The target is a bacterial ferredoxin.

Target sequence: MAYVINERCIGELDGSCVDVCPVDCIYEGLTKRYINPGECIDCGACLPECPVDAIVAPTEGPDPIWIDDNAAFFAVPLPGRDAPLGSPGGAYGTGGIGVDTPLVTSRTKE

Starting binder sequence: QHLSFKEMTEENILKFNLSKAKNGKSVQEVHADHALLVMNAMEEETSASRKEMLAKIRIAKKAYKLFWRIINQ

In silico complex, binder last:
Amino acid sequence: MAYVINERCIGELDGSCVDVCPVDCIYEGLTKRYINPGECIDCGACLPECPVDAIVAPTEGPDPIWIDDNAAFFAVPLPGRDAPLGSPGGAYGTGGIGVDTPLVTSRTKE
Amino acid sequence: QHLSFKEMTEENILKFNLSKAKNGKSVQEVHADHALLVMNAMEEETSASRKEMLAKIRIAKKAYKLFWRIINQ
Repeated sequence: MAYVINERCIGELDGSCVDVCPVDCIYEGLTKRYINPGECIDCGACLPECPVDAIVAPTEGPDPIWIDDNAAFFAVPLPGRDAPLGSPGGAYGTGGIGVDTPLVTSRTKE
Repeated sequence: QHLSFKEMTEENILKFNLSKAKNGKSVQEVHADHALLVMNAMEEETSASRKEMLAKIRIAKKAYKLFWRIINQ
């Protein structure tokens, strides 16, 4: 089970969590970062680095909505794309993705 | 192939990643092997402080970035 980034990250985009991910599995959308659950190794290093406490350990009972959102970022084609990202092999190579999931987009408009 | 926590150096991790790519693995396959290498080394270590763990994490990340730059020249 992977660590999950919740709604507290929306509009914040702090990069401290990225700096301590040894497998580079934390990707930048438009307003929020997303942890790839297929690439995460559950080391926990990212959690204490987040200044807004947006990262939840799997053992702490993350909200299923955000579990699903983090997974969907990679498993479901994002707006403007015709294929899912899958497991790209690290965020460094992809750069910022530049779009959010529909859920995150809906939260920023409310 | 295996590295202990102590053996996690930029050079050793880079060599591991480059060896995998030279054996025909895709970037995604090398990444999966890199993640497994790091996970196994860090799970074996029971006495490292958080500071020591973060130092190794930064080394692993730096080695992977350097690998990426080399294969995309």

All structures and effects on binding described here are computed predictions, not measurements.

The first step swaps Gln28, in helix 2 of the binder, to Leu, and computed binding goes down. Gln28 forms a hydrogen bond with the backbone of target Pro88, which a leucine side chain cannot do. The variant cannot be placed reliably on the target, so any structural explanation is tentative. The starting design remains the parent sequence, the best design so far and the one on which the next swap is made.

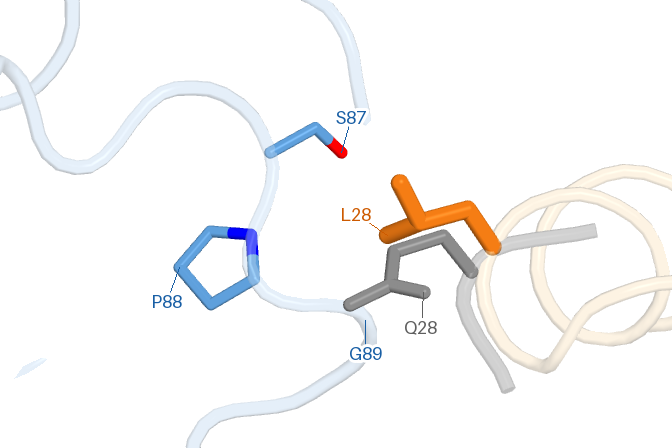
Gln28 to Leu, with the old side chain in gray, the new one in orange, and target Ser87, Pro88 and Gly89 in blue. In every panel, a dashed line is a polar contact in that particular model; the description keeps to bonds found in a majority of the models.

In helix 3 of the binder, Leu54 to Val leaves predicted binding essentially unchanged. Leucine rests against target Val20, whereas the shorter valine finds no consistent partner, and binder Arg50 also loses its hydrogen bond to the backbone of target Ala45. Neither contact appears critical. Like every swap that merely ties, this one is not carried forward.

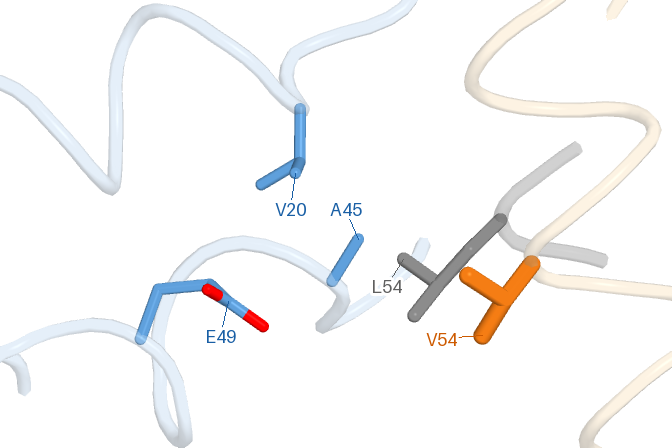
Leu54 to Val, shown with target Val20, Ala45 and Glu49.

Lys61 to Arg, in helix 3, ranks about level with the parent sequence. Arginine preserves lysine's salt bridge to target Asp24, its hydrogen bond to the Val18 backbone and its packing against Val18 and Asp19, and it adds packing and a backbone hydrogen bond at target Cys21. Binder Gln28 and His34 gain some packing too, but binder Arg50 lets go of target Ala45, Pro48 and Glu49. The gains and losses may offset each other.

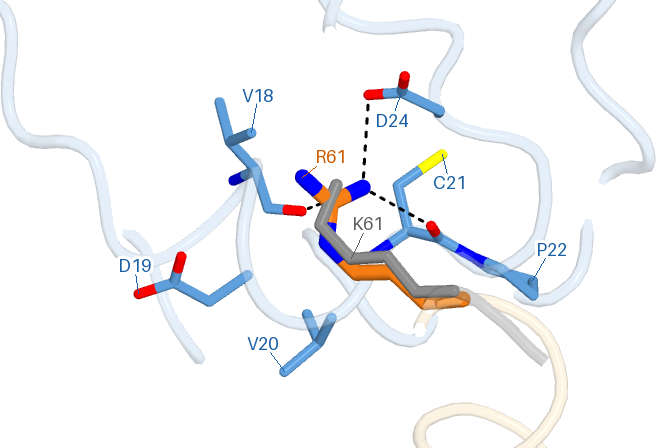
Lys61 to Arg among target Val18, Asp19, Cys21 and Asp24.

The next step, Val38 to Leu in helix 2, has little effect on computed binding. Either aliphatic side chain can cover the ring of target Pro22. With the larger one, binder His34 replaces binder Ala35 against target Val23, binder Met39 leaves target Ile41, and binder Arg50 loses its hydrogen bond to target Ala45. The added bulk seems to rearrange the packing without improving it.

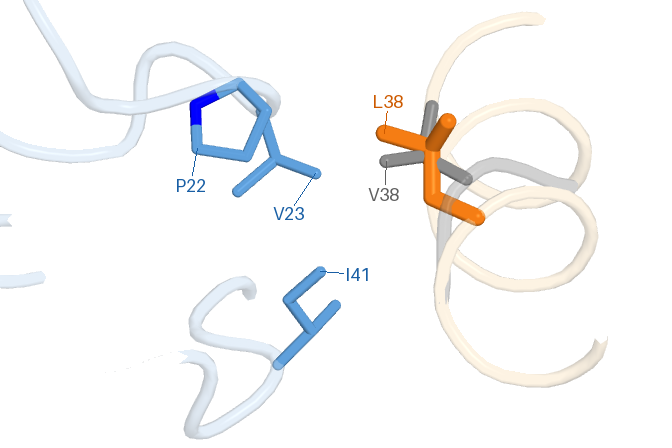
Val38 to Leu beside target Pro22, Val23 and Ile41.

Near the end of helix 3, Arg69 to Ser is expected to leave affinity about the same. Arginine both lies against target Tyr92 and hydrogen-bonds to it, while serine only grazes it. The bond from binder Arg50 to target Ala45 is lost as well. The result suggests that Arg69 contributes less than its contacts would imply.

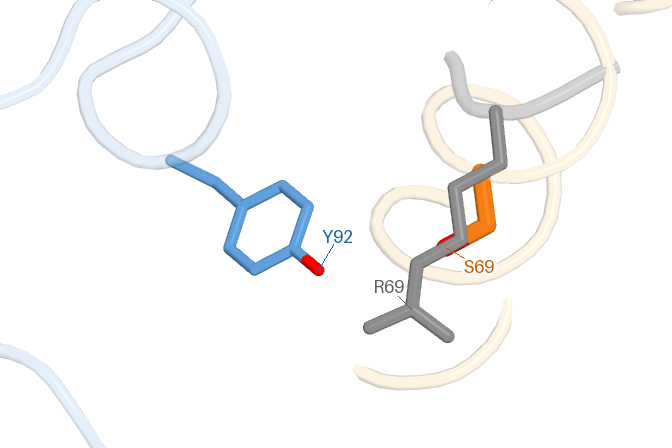
Arg69 to Ser next to target Tyr92.

With Ala60 to Ser, in helix 3, the ranking hardly moves. Alanine makes only glancing contact with target Pro22, and the new hydroxyl donates a hydrogen bond to that residue's backbone. Meanwhile binder Arg50 loses its polar links to target Ala45 and Glu49, and binder Leu54 comes away from target Val20. These losses, or the cost of stripping water from the hydroxyl, may cancel the benefit.

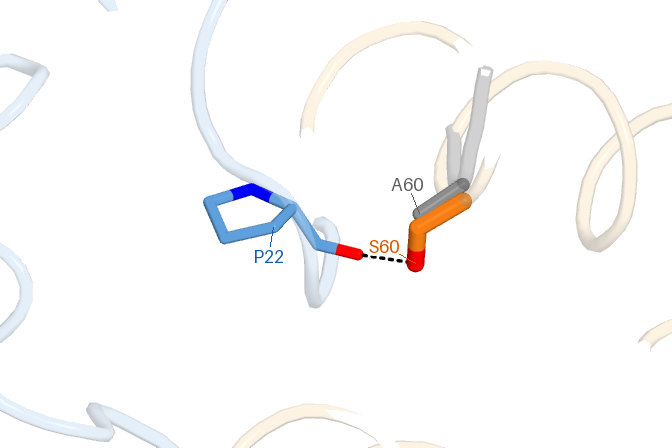
Ala60 to Ser, shown with target Pro22.

Returning to binder position 69, Arg69 to Trp leaves predicted binding unchanged. An indole could in principle stack on target Tyr92, but here it scarcely meets the ring, and arginine's hydrogen bond is gone. Binder Arg50 also disengages from target Ala45, Pro48 and Glu49. Since a very small and a very large replacement fare alike, position 69 looks permissive.

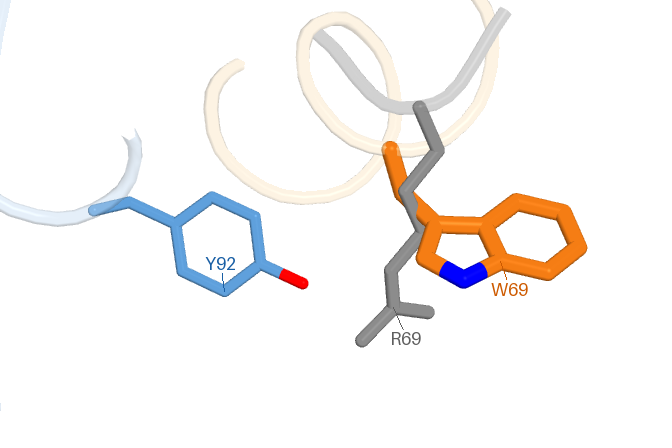
Arg69 to Trp beside target Tyr92.

Tyr64 to Gln, in helix 3, ranks about the same as the parent sequence. The tyrosine hydrogen bond to the backbone of target Gly89 gives way to faint contact with target Val23 and Asp24. Other residues may compensate: binder His31 gains target Gly90, binder Met42 gains target Pro22, and binder Lys61 bonds to the backbone of target Cys21. Against this, Lys61 stops packing against target Val18, as does binder Arg69 against target Tyr92.

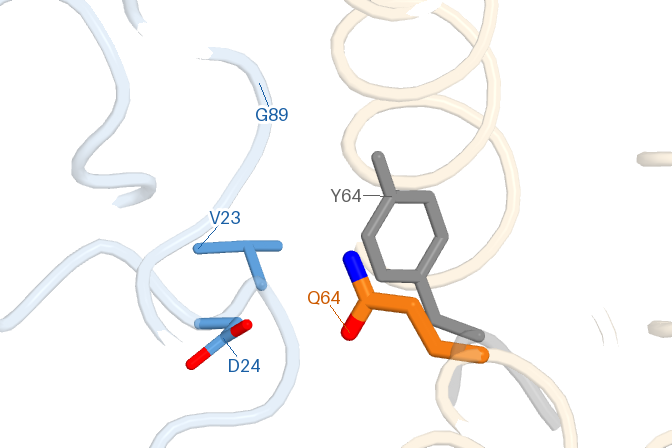
Tyr64 to Gln with target Val23, Asp24 and Gly89.

For Gln28 to Asp, computed binding holds steady. Aspartate gives up the hydrogen bond to target Pro88 and just brushes target Ser87 and Gly89, while binder His31 picks up packing against target Gly90. Loss of that hydrogen bond alone is therefore unlikely to explain the leucine result. A better inference is that this site, beside the backbone of a target loop, suits a polar side chain more than a hydrophobic one.

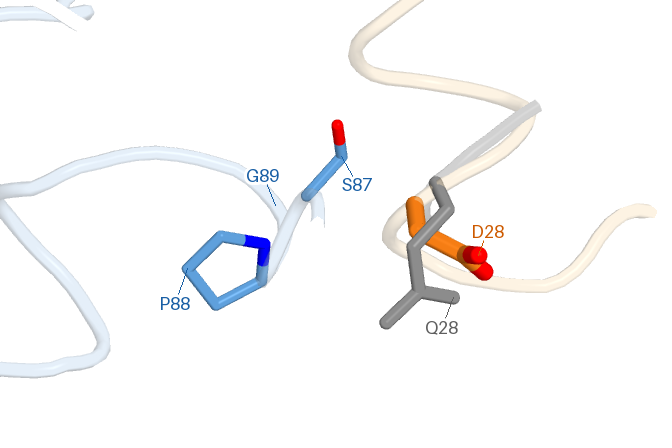
Gln28 to Asp near target Ser87, Pro88 and Gly89.

Met39 to Lys, in helix 2, is expected to enhance affinity. The hydrocarbon stem of lysine lies against target Ile41, as methionine does. Elsewhere binder Gln28, His31 and His34 gain packing against target Pro88, Gly90 and Val23, respectively, while binder Arg50 releases target Ala45, Pro48 and Glu49. Helix 2 may be seated more closely, and a positive charge plausibly suits this acidic target, although Lys39 forms no salt bridge with it. This variant becomes the parent sequence.

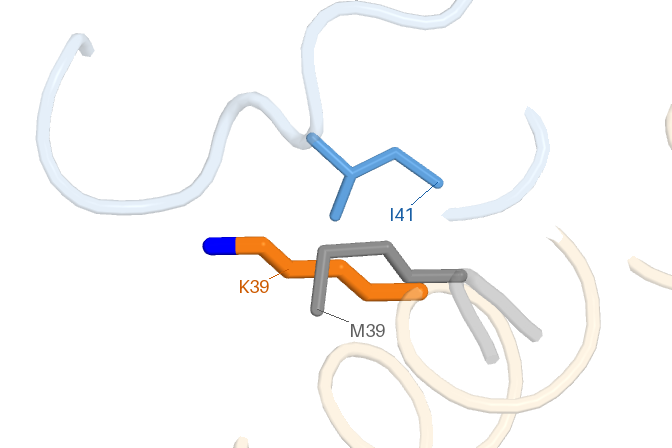
Met39 to Lys beside target Ile41.

One turn away on helix 2, Ala35 to Phe reduces predicted binding. Alanine sits against target Val23, and the phenyl ring extends that contact to target Glu39 and Ile41. Binder Lys65 also gains a salt bridge to target Asp19. However, binder Gln28 and His34 lose their newly acquired packing, and binder Val38 shifts from target Ile41 to Val23. The ring probably disturbs the fit of its neighbours, showing that a residue can touch more of the target while the design ranks worse. Ala35 stays.

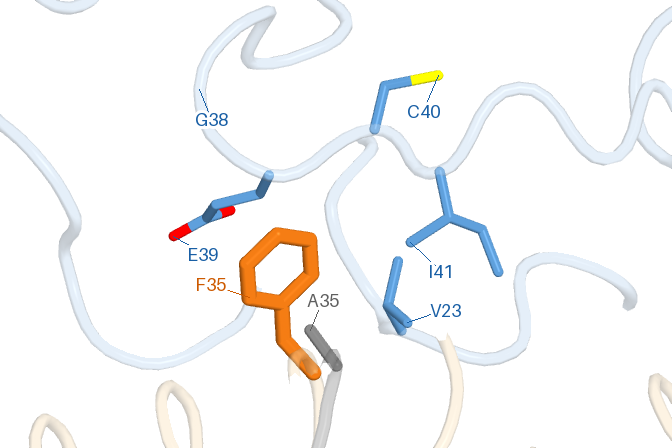
Ala35 to Phe with target Val23, Glu39 and Ile41.

Leu54 to Phe makes no appreciable difference to computed binding. In the current parent sequence, Leu54 only skims target Ala45, and phenylalanine packs more fully against it. As with valine earlier, changing the size of this hydrophobic side chain seems to matter little, and leucine is retained.

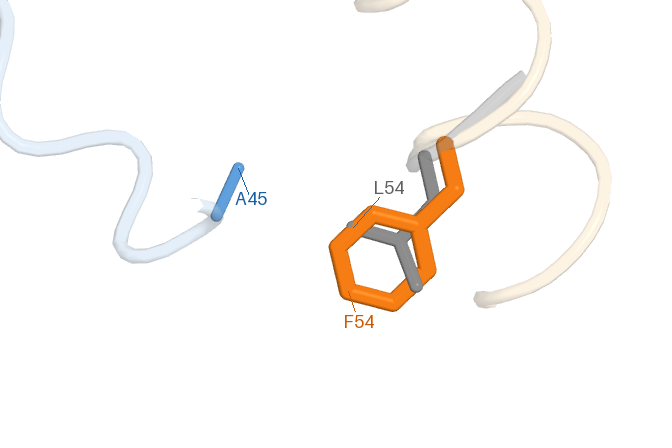
Leu54 to Phe next to target Ala45.

After the swap of Arg69 to Lys, predicted binding is unchanged. Lysine keeps the positive charge but trades the hydrogen bond and packing at target Tyr92 for a marginal contact. This agrees with the serine and tryptophan variants, in which those interactions also appear dispensable.

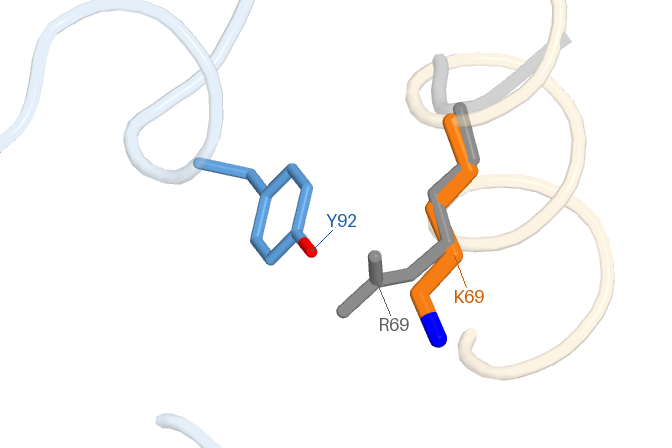
Arg69 to Lys, shown with target Tyr92.

Val38 to Pro ranks worse. In the parent sequence, valine packs against target Pro22 and Ile41, but the variant has no dependable binding pose from which to read contacts. Proline lacks the backbone amide hydrogen that a helix uses, so distortion of helix 2 is a likely cause. That would also fit the earlier tolerance of leucine, a good helix former. Valine is kept.

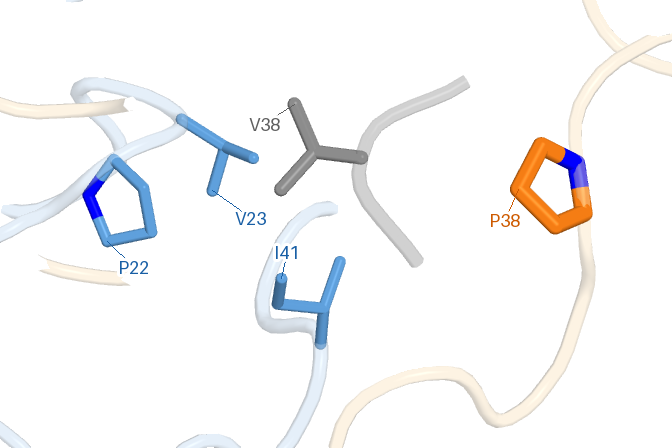
Val38 to Pro, with the variant laid onto the parent sequence's pose beside target Pro22, Val23 and Ile41.

With Ile57 to Ser, in helix 3, computed binding goes up sharply. Isoleucine contacts target Pro22, Cys43 and Ala45, and serine keeps only Pro22. Around it, however, binder Leu54 and Arg58 settle against target Val20, and binder Lys61 shifts its packing from target Cys21 to Asp24. Binder His31 and Tyr64 lose packing against target Gly90 and Asp24, respectively. One reading is that the bulky, branched isoleucine props helix 3 away from the surface around target Val20, and that a small residue lets it close in. Ser57 joins Lys39 in the parent sequence.

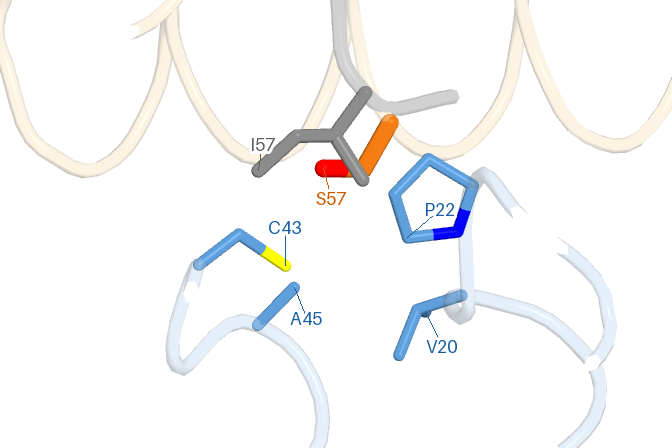
Ile57 to Ser among target Val20, Pro22, Cys43 and Ala45.

Gln28 to Leu, now made on this parent sequence, is expected to reduce affinity greatly. Glutamine here both packs against target Pro88 and bonds to its backbone, whereas leucine holds no lasting contact with the target. Binder Val38 also loses target Ile41. Leucine has thus ranked worse in both backgrounds, which, together with the neutral aspartate, supports a preference for polarity. Gln28 is retained.

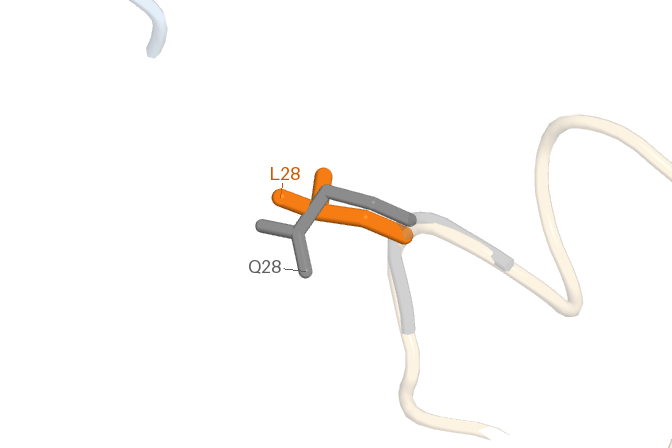
Gln28 to Leu, with the parent binder laid onto the variant's pose.

The step from Tyr64 to Ser lowers predicted binding. Tyrosine lies against target Gly89 and bonds to its backbone, while serine makes no stable contact. Binder Val38 loses target Ile41, though binder Arg50 regains target Pro48. Glutamine, tolerated in an earlier parent sequence, still just reaches the target, so side-chain length may matter more than the particular hydrogen bond. The different backgrounds make that comparison uncertain. Tyr64 stays.

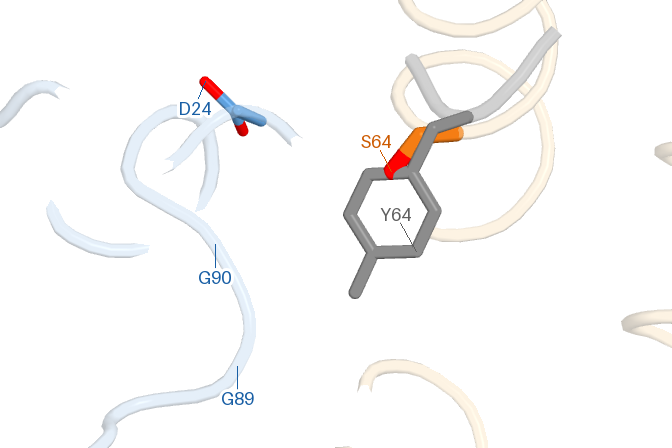
Tyr64 to Ser near target Asp24, Gly89 and Gly90.

Trp68 to Ile, in helix 3, improves predicted binding. Tryptophan spans target Tyr92 and Gly93, whereas isoleucine packs against Tyr92 alone. A compact aliphatic group is a reasonable partner for an aromatic ring, but no contact is gained, so the contacts do not account for the improvement. Ile68 is carried into the parent sequence.

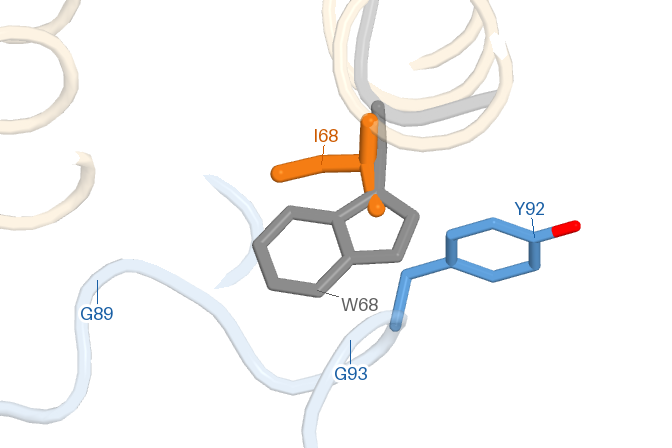
Trp68 to Ile with target Gly89, Tyr92 and Gly93.

Lys61 to Ser ranks about even with the parent sequence. The salt bridge and packing at target Asp24 disappear along with the hydrogen bond to the backbone of target Val18, and serine bonds to the backbone of target Asp19 instead. Binder Tyr64 now packs against Asp24, and binder Lys65 forms a salt bridge with Asp19. These neighbours may make up for the missing lysine. The swap is not adopted.

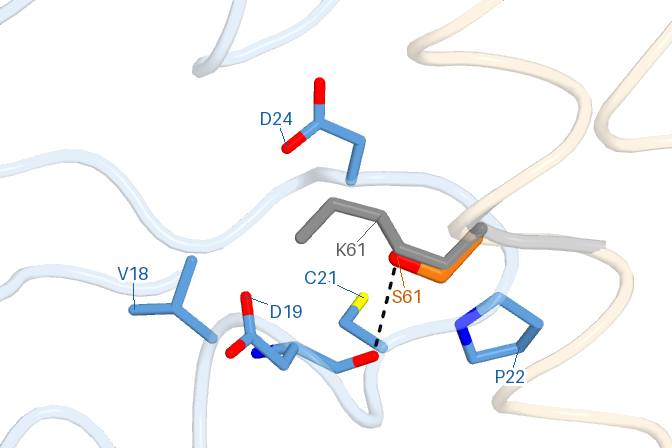
Lys61 to Ser among target Val18, Asp19 and Asp24.

The best design combines Met39 to Lys, Ile57 to Ser and Trp68 to Ile. It ranks far better than the starting design in computed binding, and its interface is predicted with confidence.

Final binder sequence: QHLSFKEMTEENILKFNLSKAKNGKSVQEVHADHALLVKNAMEEETSASRKEMLAKSRIAKKAYKLFIRIINQ

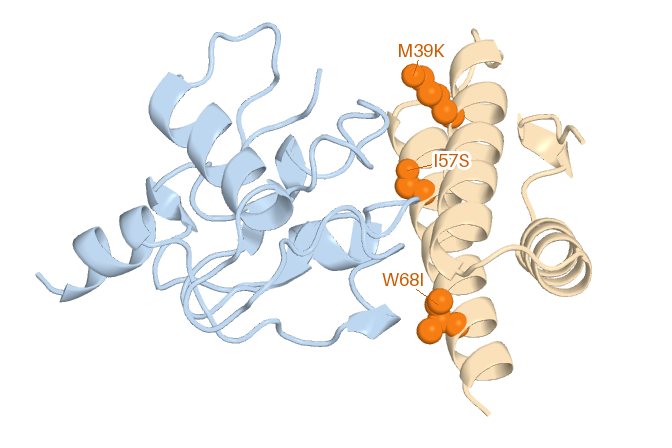
The whole final complex, with the target in pale blue, the binder in pale orange, and the side chains that differ from the start as orange spheres.

The predictions favor a binder that lays helices 2 and 3 across the target loop containing Pro22, Val23 and Asp24 and reaches the target stretch from Pro88 to Tyr92. On helix 2, they favor a polar residue at position 28, a small one at 35 against target Val23, a helix-compatible aliphatic one at 38 against target Pro22, and lysine over methionine at 39 beside target Ile41. Binder His31 and His34 hydrogen-bond to the backbone of target Val23 and Pro22, respectively, although no swap tests their importance.

On helix 3, the largest predicted gain comes from serine in place of isoleucine at position 57, facing target Pro22. In the final model, binder Leu54 and Arg58 lie against target Val20, and Arg58 pairs with target Glu49. The predictions also favor a side chain long enough to reach the target at position 64, and isoleucine over tryptophan at 68 against target Tyr92. Binder Lys61 pairs with target Asp24, but arginine or serine serves about as well, and binder positions 54, 60 and 69 tolerate the replacements tried. The choices to avoid, by these predictions, are leucine at 28, a bulky ring at 35, proline at 38, isoleucine at 57 and a side chain as short as serine at 64.